# Side-chain replacements in a minibinder against an Actinomyces UPF0225 protein

The target is the UPF0225 protein NCTC11923_00030 from Actinomyces, or possibly one domain of it.

Target sequence: MARPDGARRPQDSPVRAAGAQPAAPCPCGSPCAYRTCCEPIHDGAPAPSAEALMRSRYSAFVLGDEDHLFRSWHPRTRPPGPYCHPGTQWLGLRIESTAGGGPGDEEGEVSFTARYRTGDGRGGVVEDELVERSRFVRRGGRWVYLEALDHSGV

Starting minibinder: GPLAKAIVQLQYLGLEQYAGRMREIFEARDEEALEALLAEIAEAYPGLFTEKAKEFFRRQFRRYLAQ

This is the structural model for those sequences.
């Protein structure tokens, strides 16, 4: 594999040689590397489940991937954006539960907690959680985010 | 705090266009303006901004007033 010198981080460690660097962990917090977890979905592969789509959307928020967020949002409910905000740093995702959303399903729900850090408007920062139960549906054979069913954190 | 939580919720929902107005409403402690904004958003985005969403923002506003 050739990496463009000077245009990208070439991974100064000997990539593809003995002792190659470990693959980057996926931002979604799964045990898999990004390149085998969310990256294929960001690159256009259909998510295999509603949970996989949710993880890929979380990773897109982390990485600033506006295009993935736009494309994975059902057109009927998709807001204008922007979706990513540099003043909010996402600190981790926990999937609490799922209902449906598997290979044979047409709908699915994913409940999650996402931790974040953001400015408090007074020069300080706060850490808090965003909690949502989200509905996903198939559209043209692909999972997309439809709507939030519940925003309760407590 | 409650204001930051409301702002981040709007960002996540892709509704950041309303964040400035939400901040102004919280800082002015203007409940009437809050209800008008919530109704405006729900009318514009009925599939996205539901009664559950409105209650979330009302809860954050009440917490803000209690500070």
């Amino acid at each position: 594999m050739a990496r463009p010198d000077g245009a990208r981080r070439p991974q100064d460690s000997p990539v593809r040689a003995a002792g190659a660097q470990p693959a980057a962990p996926c931002p979604c917090g799964s045990p898999c590397a990004y390149r085998t977890c969310c990256e294929p979905i960001h690159d256009g592969a259909p998510a295999p489940s509603a949970e996989a789509l949710m993880r890929s959307r979380y990773s897109a928020f982390v990485l600033g991937d506006e295009d993935h967020l736009f494309r994975s949002w059902h057109p009927r409910t998709r807001p204008p954006g922007p979706y990513c905000h540099p003043g909010t740093q996402w600190l981790g995702l926990r999937i609490e539960s799922t209902a449906g959303g598997g290979p044979g399903d047409e709908e699915g729900e994913v409940s999650f907690t996402a931790r974040y850090r953001t400015g408090d408007g007074r020069g300080g920062v706060v850490e808090d959680e965003l909690v949502e139960r989200s509905r996903f549906v198939r559209r043209g054979g692909r999972w997309v985010y439809l709507e939030a069913l519940d925003h309760s954190g407590v | 705090g409650p204001l930051a939580k409301a702002i981040v919720q709007l960002q996540y929902l892709g509704l950041e266009q309303y964040a400035g107005r939400m901040r102004e409403i919280f800082e002015a402690r203007d409940e009437e303006a809050l209800e008008a904004l919530l109704a405006e958003i729900a009318e514009a985005y009925p599939g996205l901004f539901t009664e559950k969403a409105k209650e979330f923002f009302r809860r954050q506003f009440r917490r803000y007033l209690a500070q």

All structures and effects on binding described here are computed, and however reasonable they appear, none has been measured.

## Helix 1 and helix 4

The first round makes the replacement Q11I in helix 1 of the binder, where Q11 rests against target H85 and forms hydrogen bonds with H85 and T88. The change is predicted to weaken binding greatly, so the starting design remains the current lead. I11 still lies against H85 but cannot hydrogen-bond through its side chain, which suggests that this site needs a polar partner.

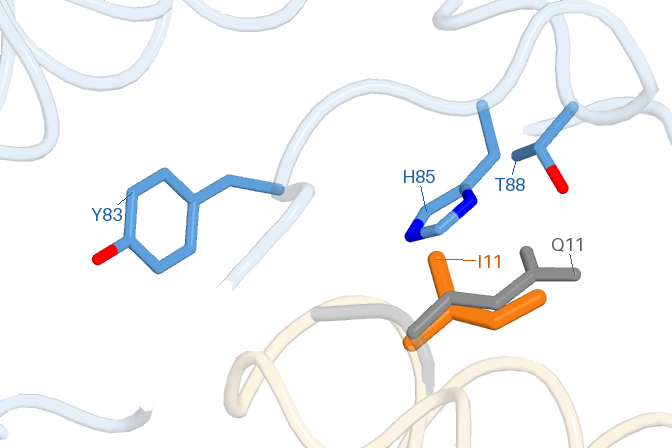
Q11I beside target Y83, H85 and T88, with the old side chain in gray, the new one in orange and target residues in blue. Each close-up shows one of several predicted models, with close polar atoms joined by dashes; the discussion ignores those that don't recur across predictions.

Round 2 tests Q9K in the same helix, where the glutamine is hydrogen-bonded to target H151. The variant ranks higher and becomes the current lead. K9 keeps that bond, lays its chain against target L130 and H151, and forms a salt bridge with E132. Lysine probably suits the site because it offers both a long nonpolar stem and a positive tip that reaches the carboxylate.

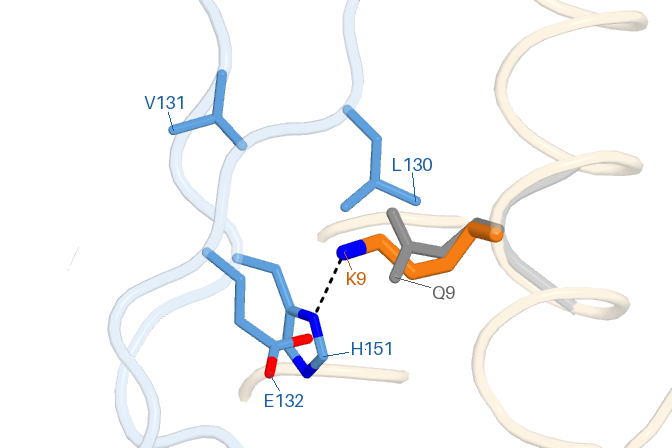
Q9K with target L130, V131, E132 and H151.

In helix 4, R59M replaces an arginine that only grazes target G153 and V154. The ranking is essentially unchanged, and the lead keeps R59. The methionine finds no lasting contact, and binder E16 loses its hydrogen bond to target H85, apparently at little cost.

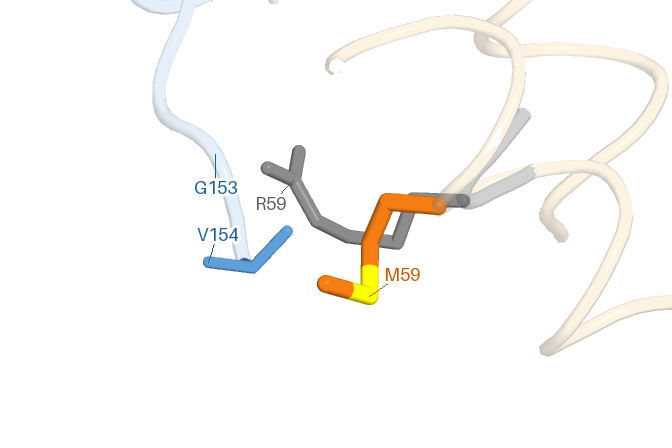
R59M near target G153 and V154.

Round 4 returns to helix 1 with Y12F. The tyrosine sits in a hydrophobic pocket, against target F61, F112 and L130. Removing its hydroxyl is computed to be favorable, and the replacement joins Q9K in the lead. F12 keeps these neighbors and adds target W90, so a wholly nonpolar ring seems to fit the pocket better. Elsewhere, binder K5 trades a hydrogen bond to the backbone of target E129 for one to V154, while binder R59 and Q60 gain bonds to the backbone of the target's C-terminal tail.

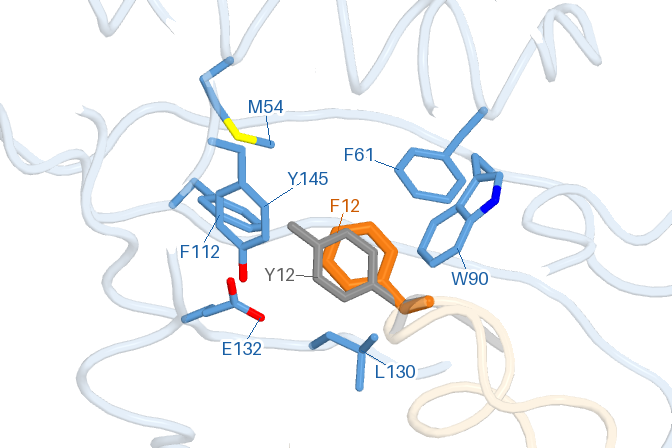
Y12F among target M54, F61, W90, F112, L130, E132 and Y145.

K52Q removes the charge from a helix 4 lysine that brushes target L149 and H151. Predicted binding stays about the same, and the replacement is not kept. The glutamine makes equally faint contact, so the charge appears to matter little. The bond from binder Q60 to target V154 also lapses.

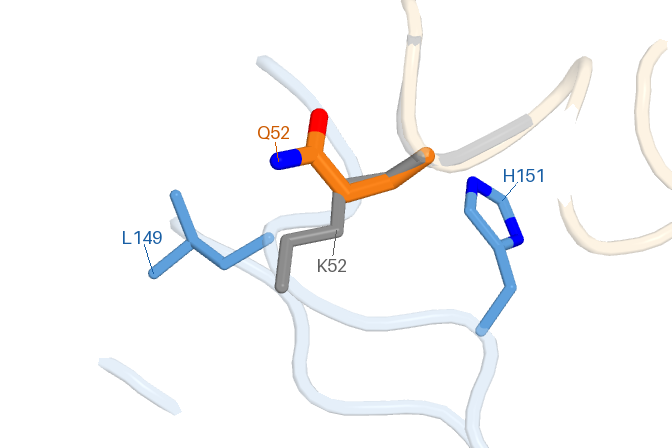
K52Q next to target L149 and H151.

Farther along helix 4, R63K shortens an arginine that leans on target V154. This variant ranks level with the current lead, which is retained. K63 scarcely reaches V154, and binder R59 and Q60 lose their hydrogen bonds to the tail. That all this costs so little suggests that these tail contacts are dispensable.

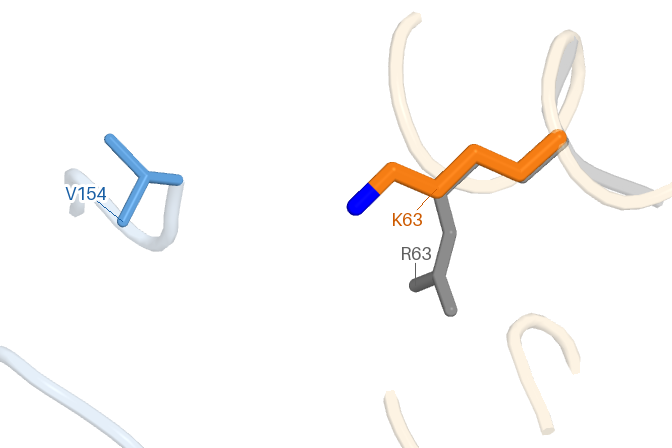
R63K beside target V154.

## The start of helix 1 and the aromatic pocket

Round 7 introduces A4P near the binder's N-terminus, where the alanine lies loosely against target Y116, T118, G119 and V126. The replacement is predicted to stabilize the complex and is carried forward with Q9K and Y12F. P4 settles against target D120 and V126. Proline is usually tolerated in the first turn of a helix, where its missing amide hydrogen is not needed, and here it may both stiffen the backbone and supply a compact packing surface.

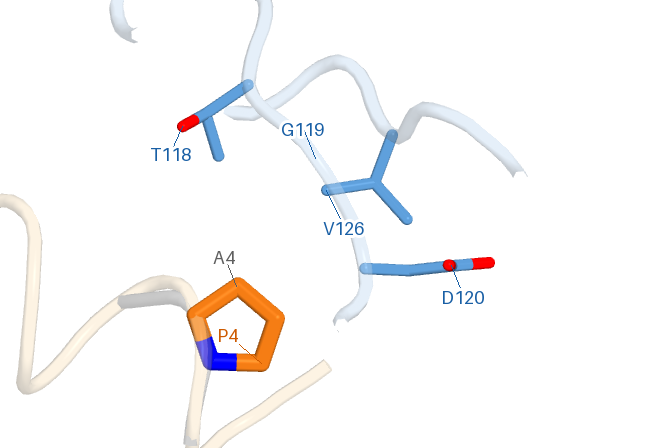
A4P with target T118, G119, D120 and V126.

F12S puts a small polar residue in place of the ring that contacts target F61, W90, F112 and L130. The design ranks far lower, and F12 stays. Serine makes only glancing contact with target F61, W73, L130 and E132, and binder V8 and K9 no longer pack on L130. Together with Y12F, this implies that the pocket needs filling with a large nonpolar group, which may also seat the neighboring residues.

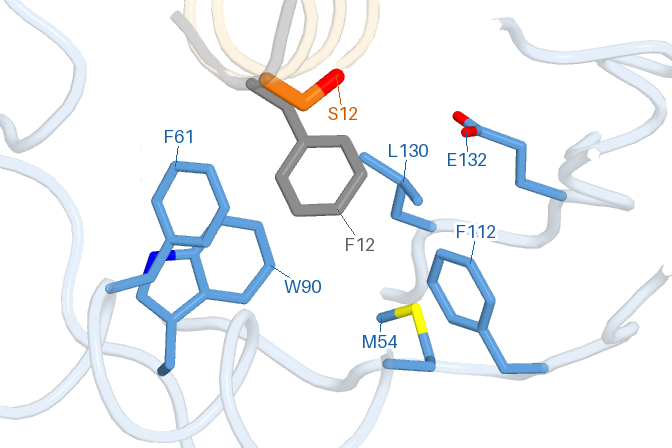
F12S among target M54, F61, W90, F112, L130 and E132.

## Around the target's proline-rich loop

In helix 2, Q17Y enlarges a residue that just reaches target P80. The ranking hardly moves, so the lead is unaltered. Y17 has no persistent contact with the target, leaving its ring with little to contribute. The backbone hydrogen bond between binder G14 and target G81 is lost without an evident penalty.

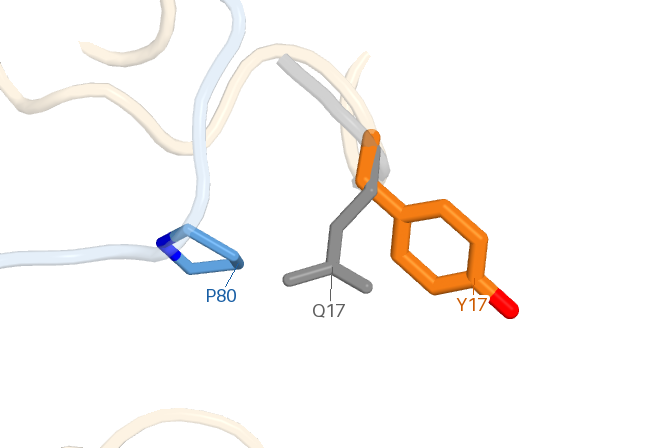
Q17Y near target P80.

Round 10 revisits helix 4 with R59Y. In the current lead, the arginine is hydrogen-bonded to the backbone of target H151 and G153. The replacement is computed to be roughly neutral and is set aside. Y59 instead rests on G153 and V154, and binder F56 gains contact with target S152 and G153. With methionine also tolerated earlier, position 59 seems to have no strong chemical preference.

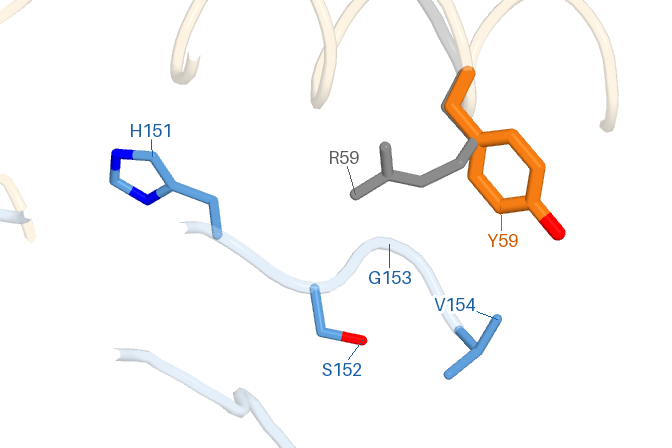
R59Y alongside target H151, S152, G153 and V154.

G14F alters the short loop after helix 1, where the binder's glycine forms a backbone-to-backbone hydrogen bond with target G81. The variant ranks far worse and is dropped. It yields no reliable bound structure, so its contacts cannot be described. Glycine may be needed for a backbone turn that other residues adopt poorly, or there may be no room for a ring so close to the target.

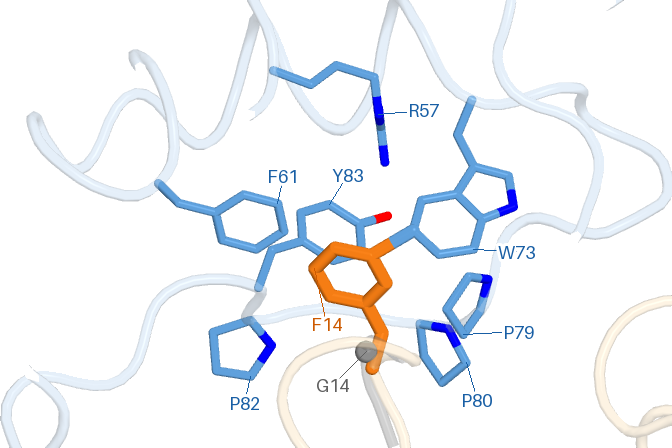
G14F with target R57, F61, W73, P79, P80, P82 and Y83.

## Helices 1 and 2 and their flanks

In helix 1, V8L lengthens a valine nestled among target T88, W90, Y116, T118 and L130. It is predicted to destabilize the complex substantially, and the lead keeps valine. Despite being larger, leucine loses contact with W90 and T118, and binder Q11 loses its hydrogen bond to T88. The site appears shaped for a short, branched side chain, so hydrophobicity alone is not enough.

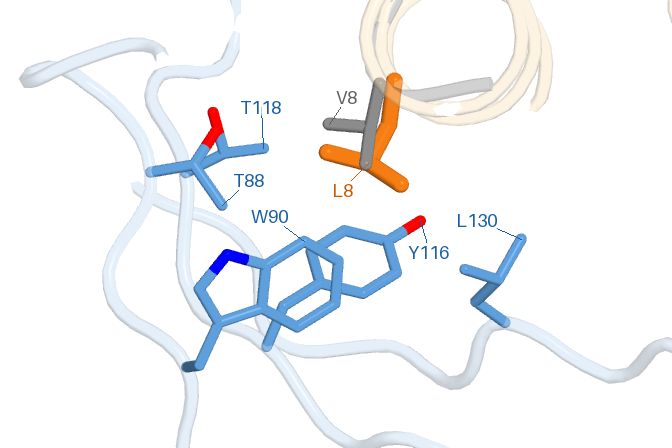
V8L surrounded by target T88, W90, Y116, T118 and L130.

Round 13 makes L15F at the start of helix 2, where the leucine lightly touches target P79 and P80. The result is computed to be strongly unfavorable and is not carried forward. F15 packs against P79, and binder L48 gains contact with target T77. These contacts do not explain the decline, although the ring might disturb the binder's own packing.

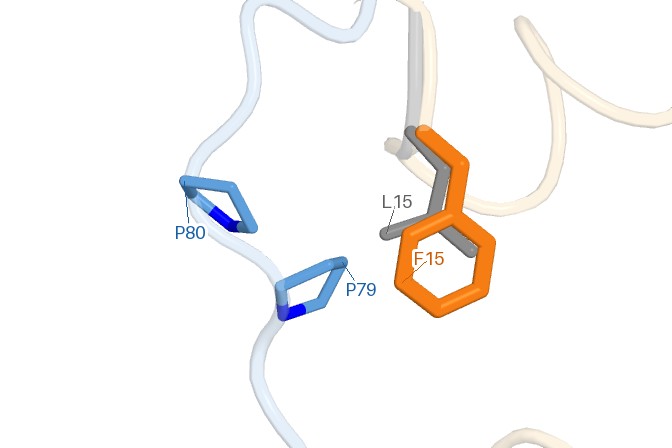
L15F beside target P79 and P80.

K52W places a bulky ring at the helix 4 position where lysine skims target L149 and H151. This design ranks much lower, and K52 remains. The tryptophan packs on target L149 and D150, but hydrogen bonds disappear from binder K5, G14 and R59, which are spread across the interface. Since glutamine is tolerated here, the likelier problem is bulk that shifts the binder's position, rather than loss of charge.

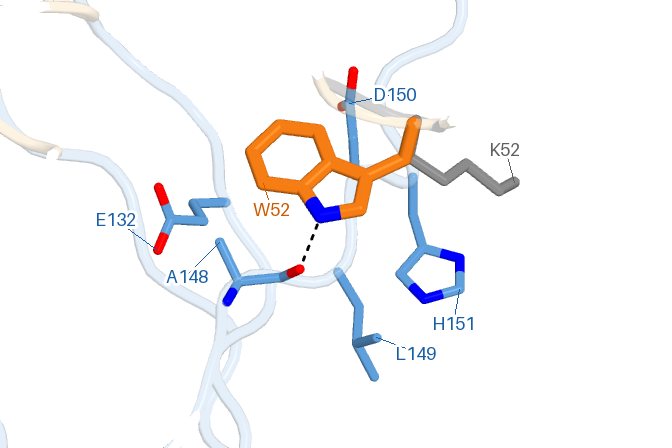
K52W with target E132, A148, L149, D150 and H151.

K5E reverses a charge in helix 1. The lysine lies against target D128, forms a salt bridge with it and hydrogen-bonds to the backbone of V154. The replacement is predicted to weaken binding sharply and is discarded. E5 stays against D128, bringing negative charges together, and the packing of binder P4 on target D120 and of binder V8 on target L130 is lost. Exchanging attraction for repulsion is the most plausible cause.

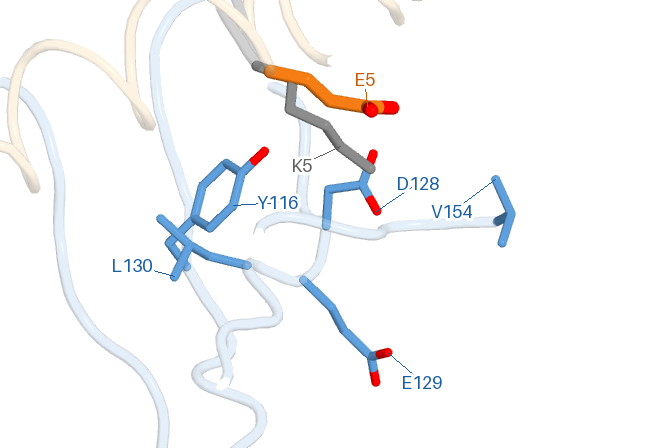
K5E near target Y116, D128, E129, L130 and V154.

## Helix 3 and the edges of the interface

Round 16 tests E32A in helix 3, at a glutamate with no sustained target contact. The variant ranks about equal to the current lead and is not adopted. Alanine is likewise out of contact, consistent with a position outside the interface. Binder P4 loses its contact with target D120, to no apparent effect.

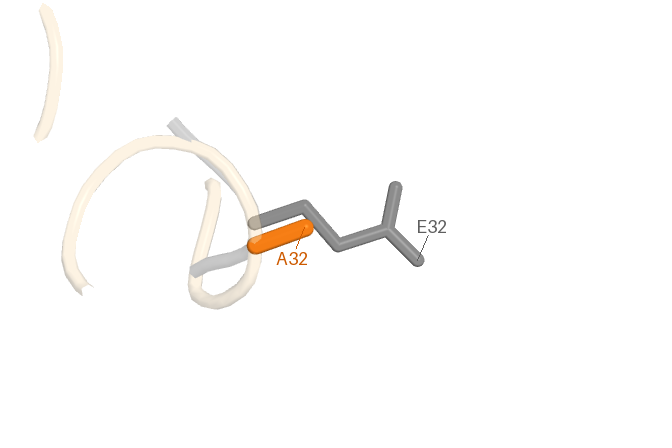
E32A, with no target residue close enough to be drawn.

L48Y lies in the binder loop preceding helix 4, where the leucine rests on target P79. Predicted binding is little changed, and L48 is retained. Y48 moves to target T77, Y145 and E147, while binder L15 and Y45 take up contact with P79. The new packing may be offset by loss of the bond between binder G14 and target G81, and by binder K52 approaching the similarly charged target R133.

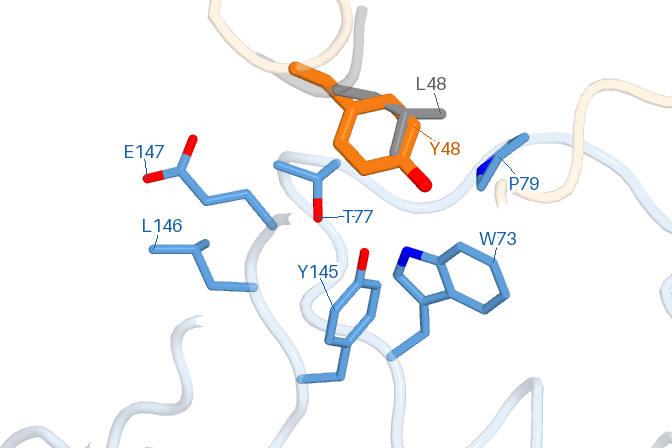
L48Y with target W73, T77, P79, Y145, L146 and E147.

In helix 4, Q60L replaces a glutamine that is hydrogen-bonded to the backbone of target V154. The design ranks neither better nor worse to any real degree, so the lead stands. L60 packs against V154, as do binder F56 and R59. The target's tail seems to accept polar and nonpolar contact about equally.

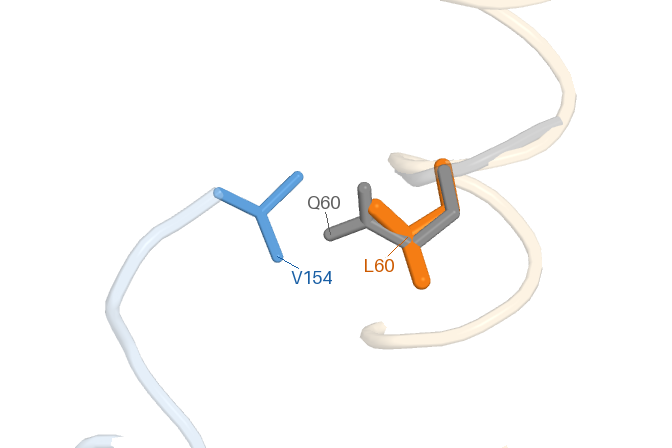
Q60L against target V154.

Q17N shortens the helix 2 glutamine that grazes target P80. It too is computed to be about neutral and is left out. Like tyrosine before it, asparagine holds no steady contact, suggesting that position 17 contributes little to the interface.

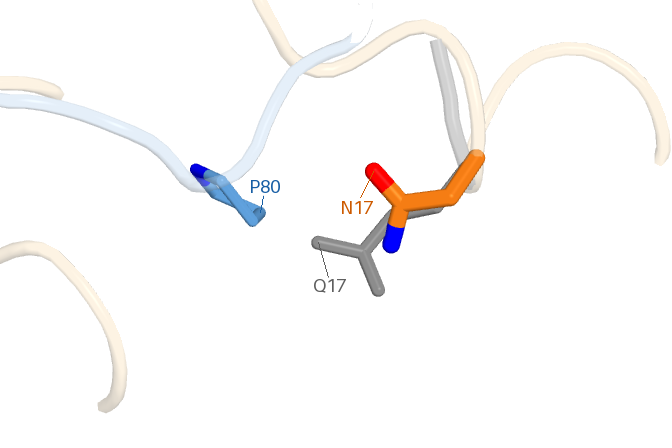
Q17N near target P80.

## What the target asks of a binder

The best design overall carries A4P+Q9K+Y12F. It ranks far higher than the starting design, and its interface is modelled with confidence.

Final minibinder: GPLPKAIVKLQFLGLEQYAGRMREIFEARDEEALEALLAEIAEAYPGLFTEKAKEFFRRQFRRYLAQ

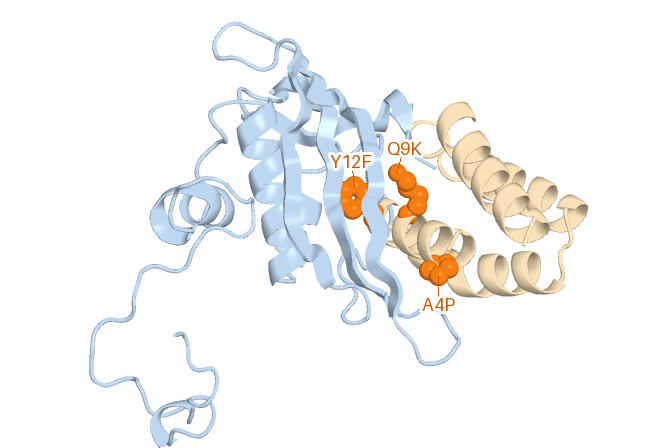
The whole final complex, with the target in pale blue, the binder in pale orange and the side chains that differ from the start as orange spheres.

The predictions favor an interface carried mainly by helix 1 of the binder. At its center, position 12 needs a large nonpolar ring for the pocket of target F61, W90, F112 and L130, with phenylalanine preferred to tyrosine and strongly preferred to serine. Position 8 calls for a compact valine against target T88, W90, Y116, T118 and L130. Around this core, the models favor lysines at positions 5 and 9 to pair with target D128 and E132, and a glutamine at 11 to hydrogen-bond with target T88 beside H85. Proline at 4, against target D120 and V126, and glycine at 14, next to target G81, suit the ends of the helix.

Binder positions 17, 32, 48, 59, 60 and 63 accept the replacements tried with no clear predicted gain or loss, so rearranging contacts with the target's tail appears to offer little. The predictions argue against a negative charge facing target D128, a nonpolar residue at binder position 11 and a small polar one at 12. They also disfavor added bulk at binder positions 8, 14, 15 and 52, even where the larger side chain makes new contacts.